User: The target is a putative phosphodiesterase from Bdellovibrio, possibly a single domain of it: MMGHRGARDRAPENTLRSFEFALQSGVAAVEFDIHESRDGVWVVHHDDTLDRTTTSTGRVGACTWAELSQVRTNEGDSLPRLEQVLELFKRAPTQLQIEVKSPGNFRALADLLEKNFPAERLTVISFNHRWLREFRDHSSIKTTCLLFGLPLNPVQIMESAKAQGISLSVNWIDQQLVAECHAAGFSVTAWNANDEATYQKMKQLGVDCLGTDVPFTAASWV

The starting binder is a nanobody: EVQLVESGGGLVQPGGSLRLSCAASGFTFSRVNMGWFRQAPGQEREFVALISDSGSSTDYSDSAKGRFTISRDNAKNTVYLQMNSLKPEDTGVYFCAANFPPTVIVLEGAFTYWGQGTQVTVSS

The predicted pose of the binder on its target:
């Protein structure tokens, strides 16, 4: 199981507190989202803007880190820097899926990741497959293509992006997709299993990684 | 259809050697990480060895280090486990397993496909 934005059922998404709860839940993986600030700092946050989950407004990419360091979630948590999350998980066996939500300096991102964390425990993911392809020009860290929908040729999508996996909603994954990806040696991630019936269906399909918003509840299904 | 077929098990005396093979078919083998697990009667399946898709990275359990060597031949779609200095506690069914995630982990739950296993018995 993979904790989506940490443990969203226990703490605000994409916060150090959420990630600490995800560790306590015993999940094999955690997913979180990053944006580059105006001055080149990678910050953990989902939306392009601050409005939904913080007491501040505006675009993340328009702020410096000095400005973002003053931002608080609605419950009072700070926005993490990428390095803080890497340090939190460094001594645990947990795998990290890091979703890139903004353009940025992908060479600097690759360097930061490789310096601060075992590359074999990292996967970089994005809906923007051009960013994944560019990231791979600077790093051997594995990547996964996020998609909405059920593609006719998933293998071609991954090969074109130099990716090693595909990630889709539980609503669209079927047996044929999984079989095609596995025959080509590519992984399949599904999101999100928030009830036991969905978990059992995805396990039966043979998906390789399964995201959840409820990692403590999901522990009872395994 | 993904298939993993182990071979090379058998009866051996303590201190002896065996080489296990796992023939893989139904997928692009060179993109997939491979592992060996074992299970003694009445015990949980335990990790033995792991090799990355390219063969550039390996990992071993504490009990296997220094005695066992995992290798792969991507041209033959085969992964091997060379077992030396065998002990009675090495007795069990040995399973080959395939790991499809972009990342390499040693947990049983990370392996999507499993072989049927081959018996290794170490006794005098």
């Amino acid at each position: 199981m993979m904790g989506h934005r940490g443990a969203r059922d226990r703490a605000p998404e994409n916060t150090l507190r959420s990630f600490e709860f995800a560790l306590q839940s015993g999940v094999a993986a955690v997913e979180f989202d990053i944006h580059e600030s105006r001055d080149g700092v990678w910050v953990v946050h989902h939306d392009d803007t601050l409005d939904r989950t913080t007491t501040s407004t505006g675009r993340v990419g328009a702020c410096t880190w000095a400005e973002l360091s003053q931002v608080r979630t609605n419950e009072g948590d700070s926005l993490p820097r990428l390095e803080q999350v890497l340090e939190l998980f460094k001594r645990a066996p947990t795998q990290l899926q890091i979703e890139v939500k903004s353009p940025g300096n992908f060479r600097a991102l690759a360097d930061l990741l490789e310096k601060n964390f075992p590359a074999e425990r990292l996967t970089v993911i994005s809906f923007n497959h051009r960013w994944l392809r560019e990231f791979r020009d600077h790093s051997s860290i594995k990547t996964t293509c996020l998609l909405f929908g059920l593609p006719l040729n998933p293998v071609q999508i991954m090969e074109s992006a130099k990716a090693q996996g595909i990630s889709l909603s539980v609503n669209w994954i079927d047996q044929q997709l999984v079989a095609e990806c596995h025959a080509a040696g590519f992984s399949v991630t599904a999101w999100n299993a928030n009830d036991e019936a969905t978990y059992q269906k995805m396990k039966q399909l043979g998906v390789d990684c399964l995201g959840t918003d409820v990692p403590f509840t999901a522990a009872s299904w395994v | 259809e993904v298939q993993l077929v182990e071979s090379g098990g058998g009866l051996v005396q303590p201190g002896g050697s065996l080489r296990l093979s796992c023939a893989a078919s139904g997928f692009t083998f060179s993109r997939v990480n491979m592992g060996w697990f074992r299970q003694a009667p009445g015990q949980e399946r335990e990790f033995v060895a792991l090799i990355s898709d390219s063969g550039s990275s390996t990992d071993y359990s504490d009990s296997a280090k220094g005695r066992f060597t995992i290798s792969r031949d991507n041209a033959k779609n085969t992964v091997y486990l060379q077992m030396n200095s065998l002990k009675p506690e090495d007795t069990g069914v040995y399973f080959c397993a395939a790991n499809f995630p972009p990342t390499v982990i040693v947990l049983e739950g990370a392996f999507t496909y499993w072989g049927q296993g081959t018996q290794v018995t170490v006794s005098s």

Where does it sit?

Model: The modelled site includes target H182, A183 and A184 at the end of a helix, the loop residues G185 and F186, and strand residues such as Q95, T123 and S187. Its charged groups include E159, K142 and D208.

The nanobody's CDR1 lies against the helix end, CDR2 reaches target K142, and CDR3 stretches from target H182 across to Q95. Numbering is sequential along each chain and follows no antibody scheme. All structures and outcomes here come from computation, and none is measured.

User: What does F100Y do in the binder's CDR3?

Model: F100Y is predicted to be deleterious relative to the starting design. Binder F100 rests against target H182, G185, S187 and D208, and its backbone hydrogen bonds to S187. Tyrosine adds only a hydroxyl, yet the mutant cannot be placed reliably. The ring's surroundings may have little room for an extra polar group.

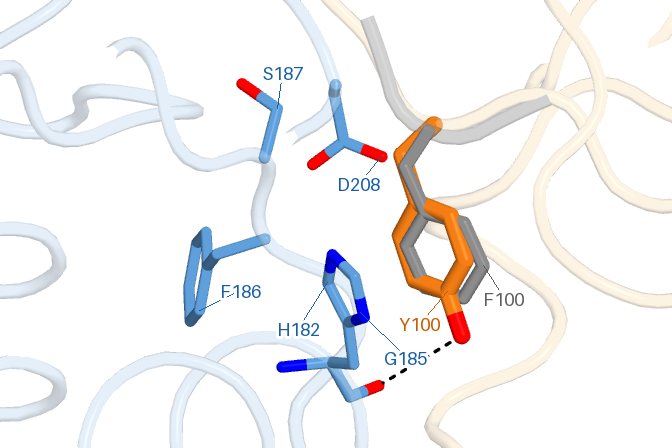
F100Y with target H182, G185, F186, S187 and D208, showing the old side chain in gray, the new one in orange and target residues in blue. Throughout, dashed lines are the polar contacts of just the one model drawn; the text goes by what most predictions agree on, which may be fewer bonds.

User: And F100R?

Model: F100R gives a large predicted loss, so the start remains the running best. Arginine could in principle pair with target D208, but no dependable pose emerges to show this. Together with the tyrosine mutant, this suggests that the spot prefers a nonpolar ring and tolerates a charge especially poorly.

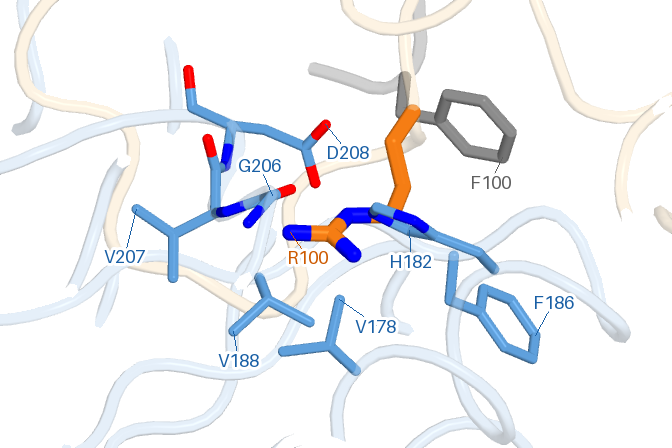
F100R laid onto the earlier design's pose, with target residues including H182, F186, G206 and D208.

User: How does T28V in CDR1 fare?

Model: T28V outperforms the start in silico and becomes the running best. Binder T28 has a main-chain hydrogen bond with target A183, further hydrogen bonds to the backbone of A183 and A184, and packing against A184. Valine replaces the hydroxyl with a methyl, keeping only the main-chain bond and the packing.

Elsewhere, binder T103 stops packing against target Q95, and binder V104 loses its backbone bond with target E120. These lost contacts do not explain a gain, though a small nonpolar side chain plausibly suits the two alanines.

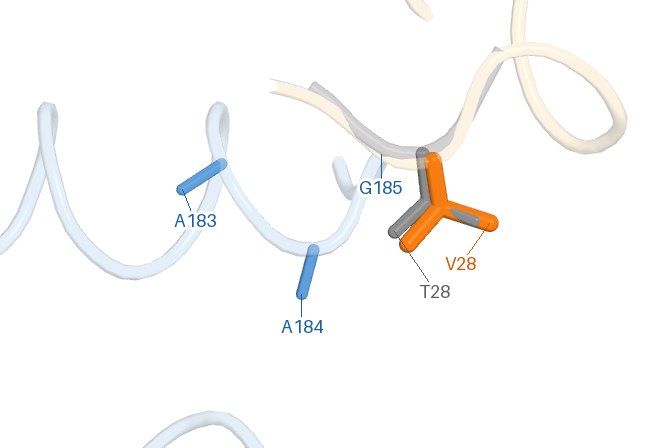
T28V beside target A183, A184 and G185.

User: What about R31N?

Model: R31N is a predicted loss against the running best. Binder R31 forms a salt bridge with target E159, hydrogen bonds to the A184 backbone and lies against G185 and F186. Asparagine retains the A184 and G185 contacts but reaches neither E159 nor F186. A backbone bond that binder V104 makes to target Q95 in the running best also disappears. Arginine's length and charge probably both matter, and R31 stays.

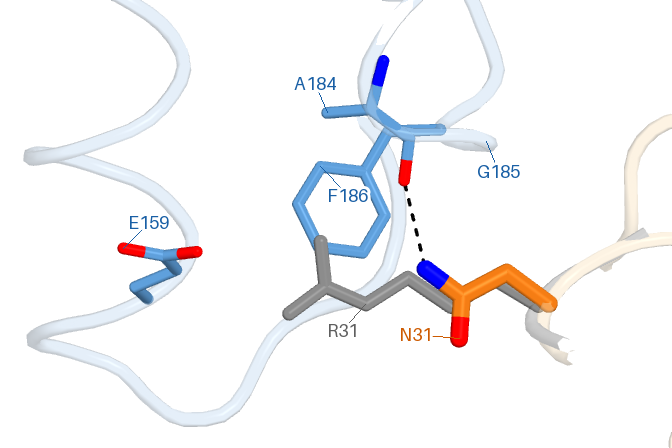
R31N with target E159, A184, G185 and F186.

User: What happens with V104M in CDR3?

Model: V104M is predicted to be beneficial and is carried forward with T28V. Where valine has that backbone bond to target Q95, methionine only grazes Q95 and E120. Its binder neighbor T103, however, regains its packing against Q95. The benefit may come from how this stretch of the loop settles, since methionine's own contacts hardly account for it.

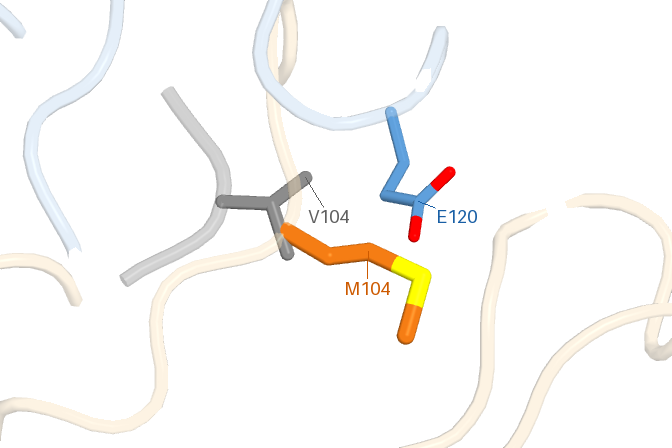
V104M near target E120.

User: How does Y113R compare?

Model: Y113R underperforms the running best in silico. Binder Y113, at the end of CDR3, both hydrogen bonds to target H182 and packs against it. Arginine keeps a hydrogen bond but gives up the packing. New contacts appear from binder F100 to target F186 and from binder T112 to target D208, but they apparently cannot replace an aromatic ring against the histidine.

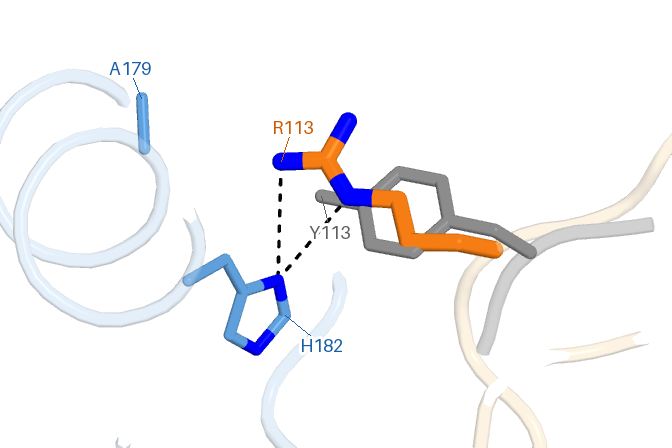
Y113R with target A179 and H182.

User: What is the prediction for D53T in CDR2?

Model: D53T is predicted to be strongly deleterious. Binder D53 makes a salt bridge with target K142, which an uncharged threonine cannot do. The mutant's placement is too uncertain to read new contacts from, but the likely inference is that this charge pair helps anchor the nanobody.

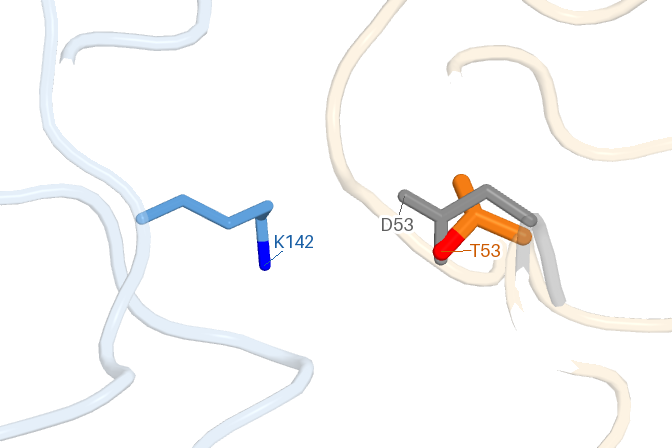
D53T beside target K142.

User: And Y113E?

Model: Y113E brings a large predicted loss. The mutation removes the tyrosine that packs against and hydrogen bonds to target H182, and no trustworthy pose remains. As with arginine, the missing ring is a plausible cause. A negative charge may add to the cost, since the adjacent binder T112 contacts the acidic target D208.

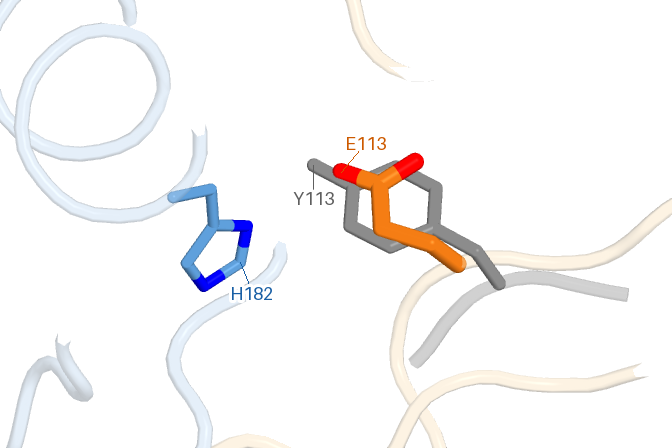
Y113E beside target H182.

User: What does P102D do?

Model: P102D underperforms by a wide margin in silico. Binder P102, in CDR3, sits against target T123 and K142. Aspartate might seem a natural partner for that lysine, but the prediction settles on no reliable arrangement. Proline restricts the backbone and offers a compact nonpolar surface, and losing either property could be responsible.

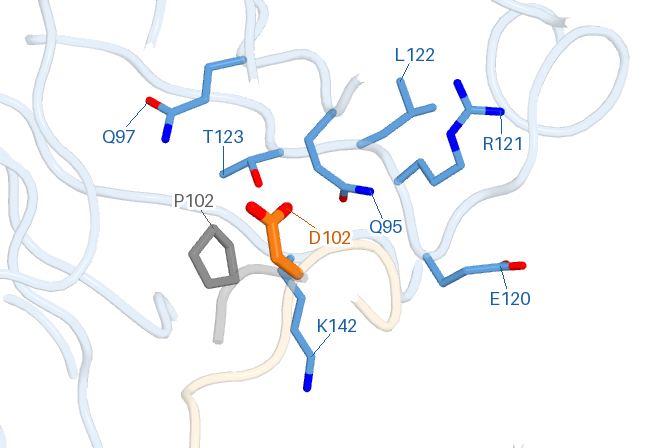
P102D laid onto the earlier design's pose, with target residues including Q95, R121, T123 and K142.

User: How about Y113H?

Model: Y113H is predicted to be deleterious, so tyrosine stays. Histidine still packs against target H182 but makes no hydrogen bond to it, while binder T112 shifts its packing from target G206 to D208. This mirrors the arginine mutant, which keeps the bond without the packing. Tyrosine seems to be favored because it supplies both.

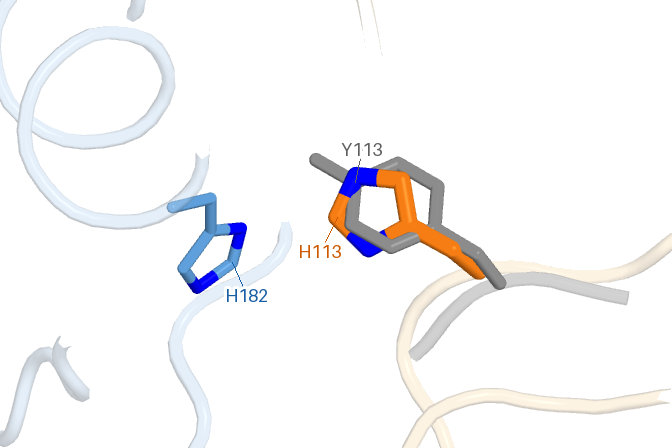
Y113H with target H182.

User: What comes of F27Y in CDR1?

Model: F27Y is predicted to be neutral, and the running best keeps F27. Either ring leans on target A183, and the added hydroxyl finds no partner on the target. The same substitution is a predicted loss at binder position 100, perhaps because that ring is more closely surrounded.

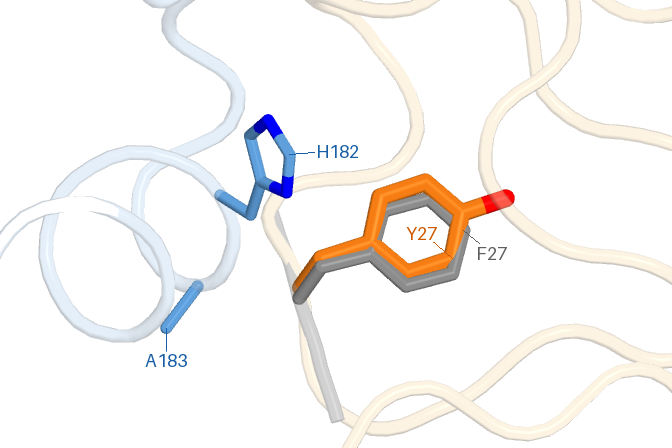
F27Y near target H182 and A183.

User: And I105Q in CDR3?

Model: I105Q performs about level with the running best in silico and is not carried forward. Isoleucine and glutamine both rest against target Q95, and the new amide adds no hydrogen bond to it. This contact appears to accept either a nonpolar or a polar side chain.

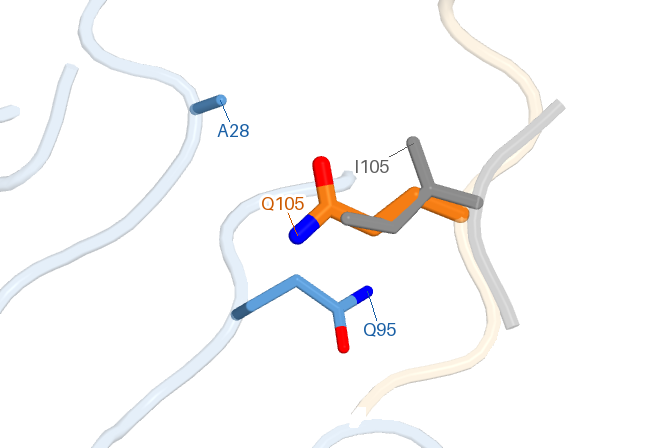
I105Q with target A28 and Q95.

User: What about V28W on the binder?

Model: V28W comes out as a predicted loss. Tryptophan preserves valine's main-chain bond with target A183 and its packing against A184, and binder M104 gains a backbone bond to target Q95. The contacts therefore leave the result unexplained. Since valine ranks above both threonine and tryptophan, the helix end may prefer a side chain that is both nonpolar and small.

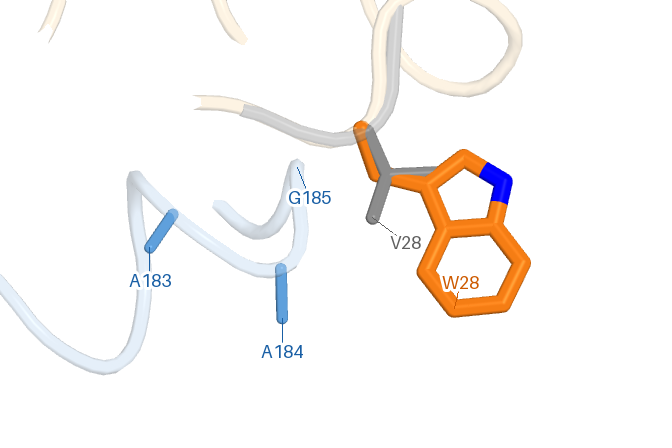
V28W beside target A183, A184 and G185.

User: How does P101T in CDR3 fare?

Model: P101T yields a large predicted gain and becomes the running best. Before the mutation, binder P101 has a backbone hydrogen bond to target S187. Threonine instead packs against target D208, while binder F100 picks up the backbone bond to S187 and stops packing against that residue. Removing proline's constraint may let the loop sit more comfortably, although that effect cannot be separated from the new D208 contact.

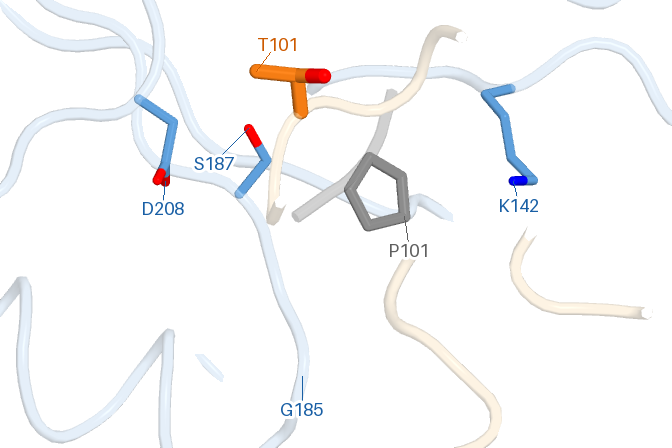
P101T with target K142, G185, S187 and D208.

User: Which design ranks highest overall?

Model: The mutant combining T28V, V104M and P101T far outperforms the start in silico, and its interface is predicted with confidence. Its sequence is: EVQLVESGGGLVQPGGSLRLSCAASGFVFSRVNMGWFRQAPGQEREFVALISDSGSSTDYSDSAKGRFTISRDNAKNTVYLQMNSLKPEDTGVYFCAANFTPTMIVLEGAFTYWGQGTQVTVSS

In this model, binder M104 packs against target E120 and shares a main-chain hydrogen bond with it, and binder L107 touches target A28.

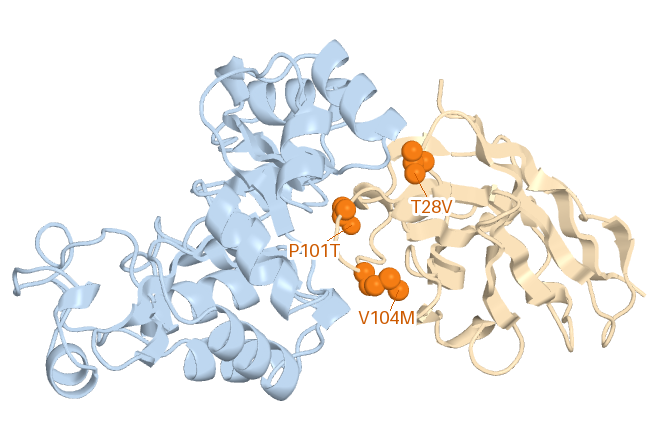
The whole final complex, with the target in pale blue, the binder in pale orange and the side chains that differ from the start as orange spheres.

User: What does this target want from a binder?

Model: The predictions favor two aromatic binder residues around target H182: phenylalanine at 100, and tyrosine at 113 for both packing and hydrogen bonding. They also favor two charge pairs, binder D53 with target K142 and binder R31 with target E159.

In CDR3, threonine is preferred over proline at 101, against target D208, and methionine over valine at 104, while proline at 102 is worth keeping against target T123 and K142. In CDR1, a compact valine at 28 suits the alanines at the target's helix end. Binder positions 27 and 105 each tolerate the one alternative examined.

The predictions argue against a hydroxyl or positive charge at 100, an acid at 102 or 113, and a bulky ring at 28. They also disfavor giving up either salt bridge or either of binder Y113's interactions with target H182.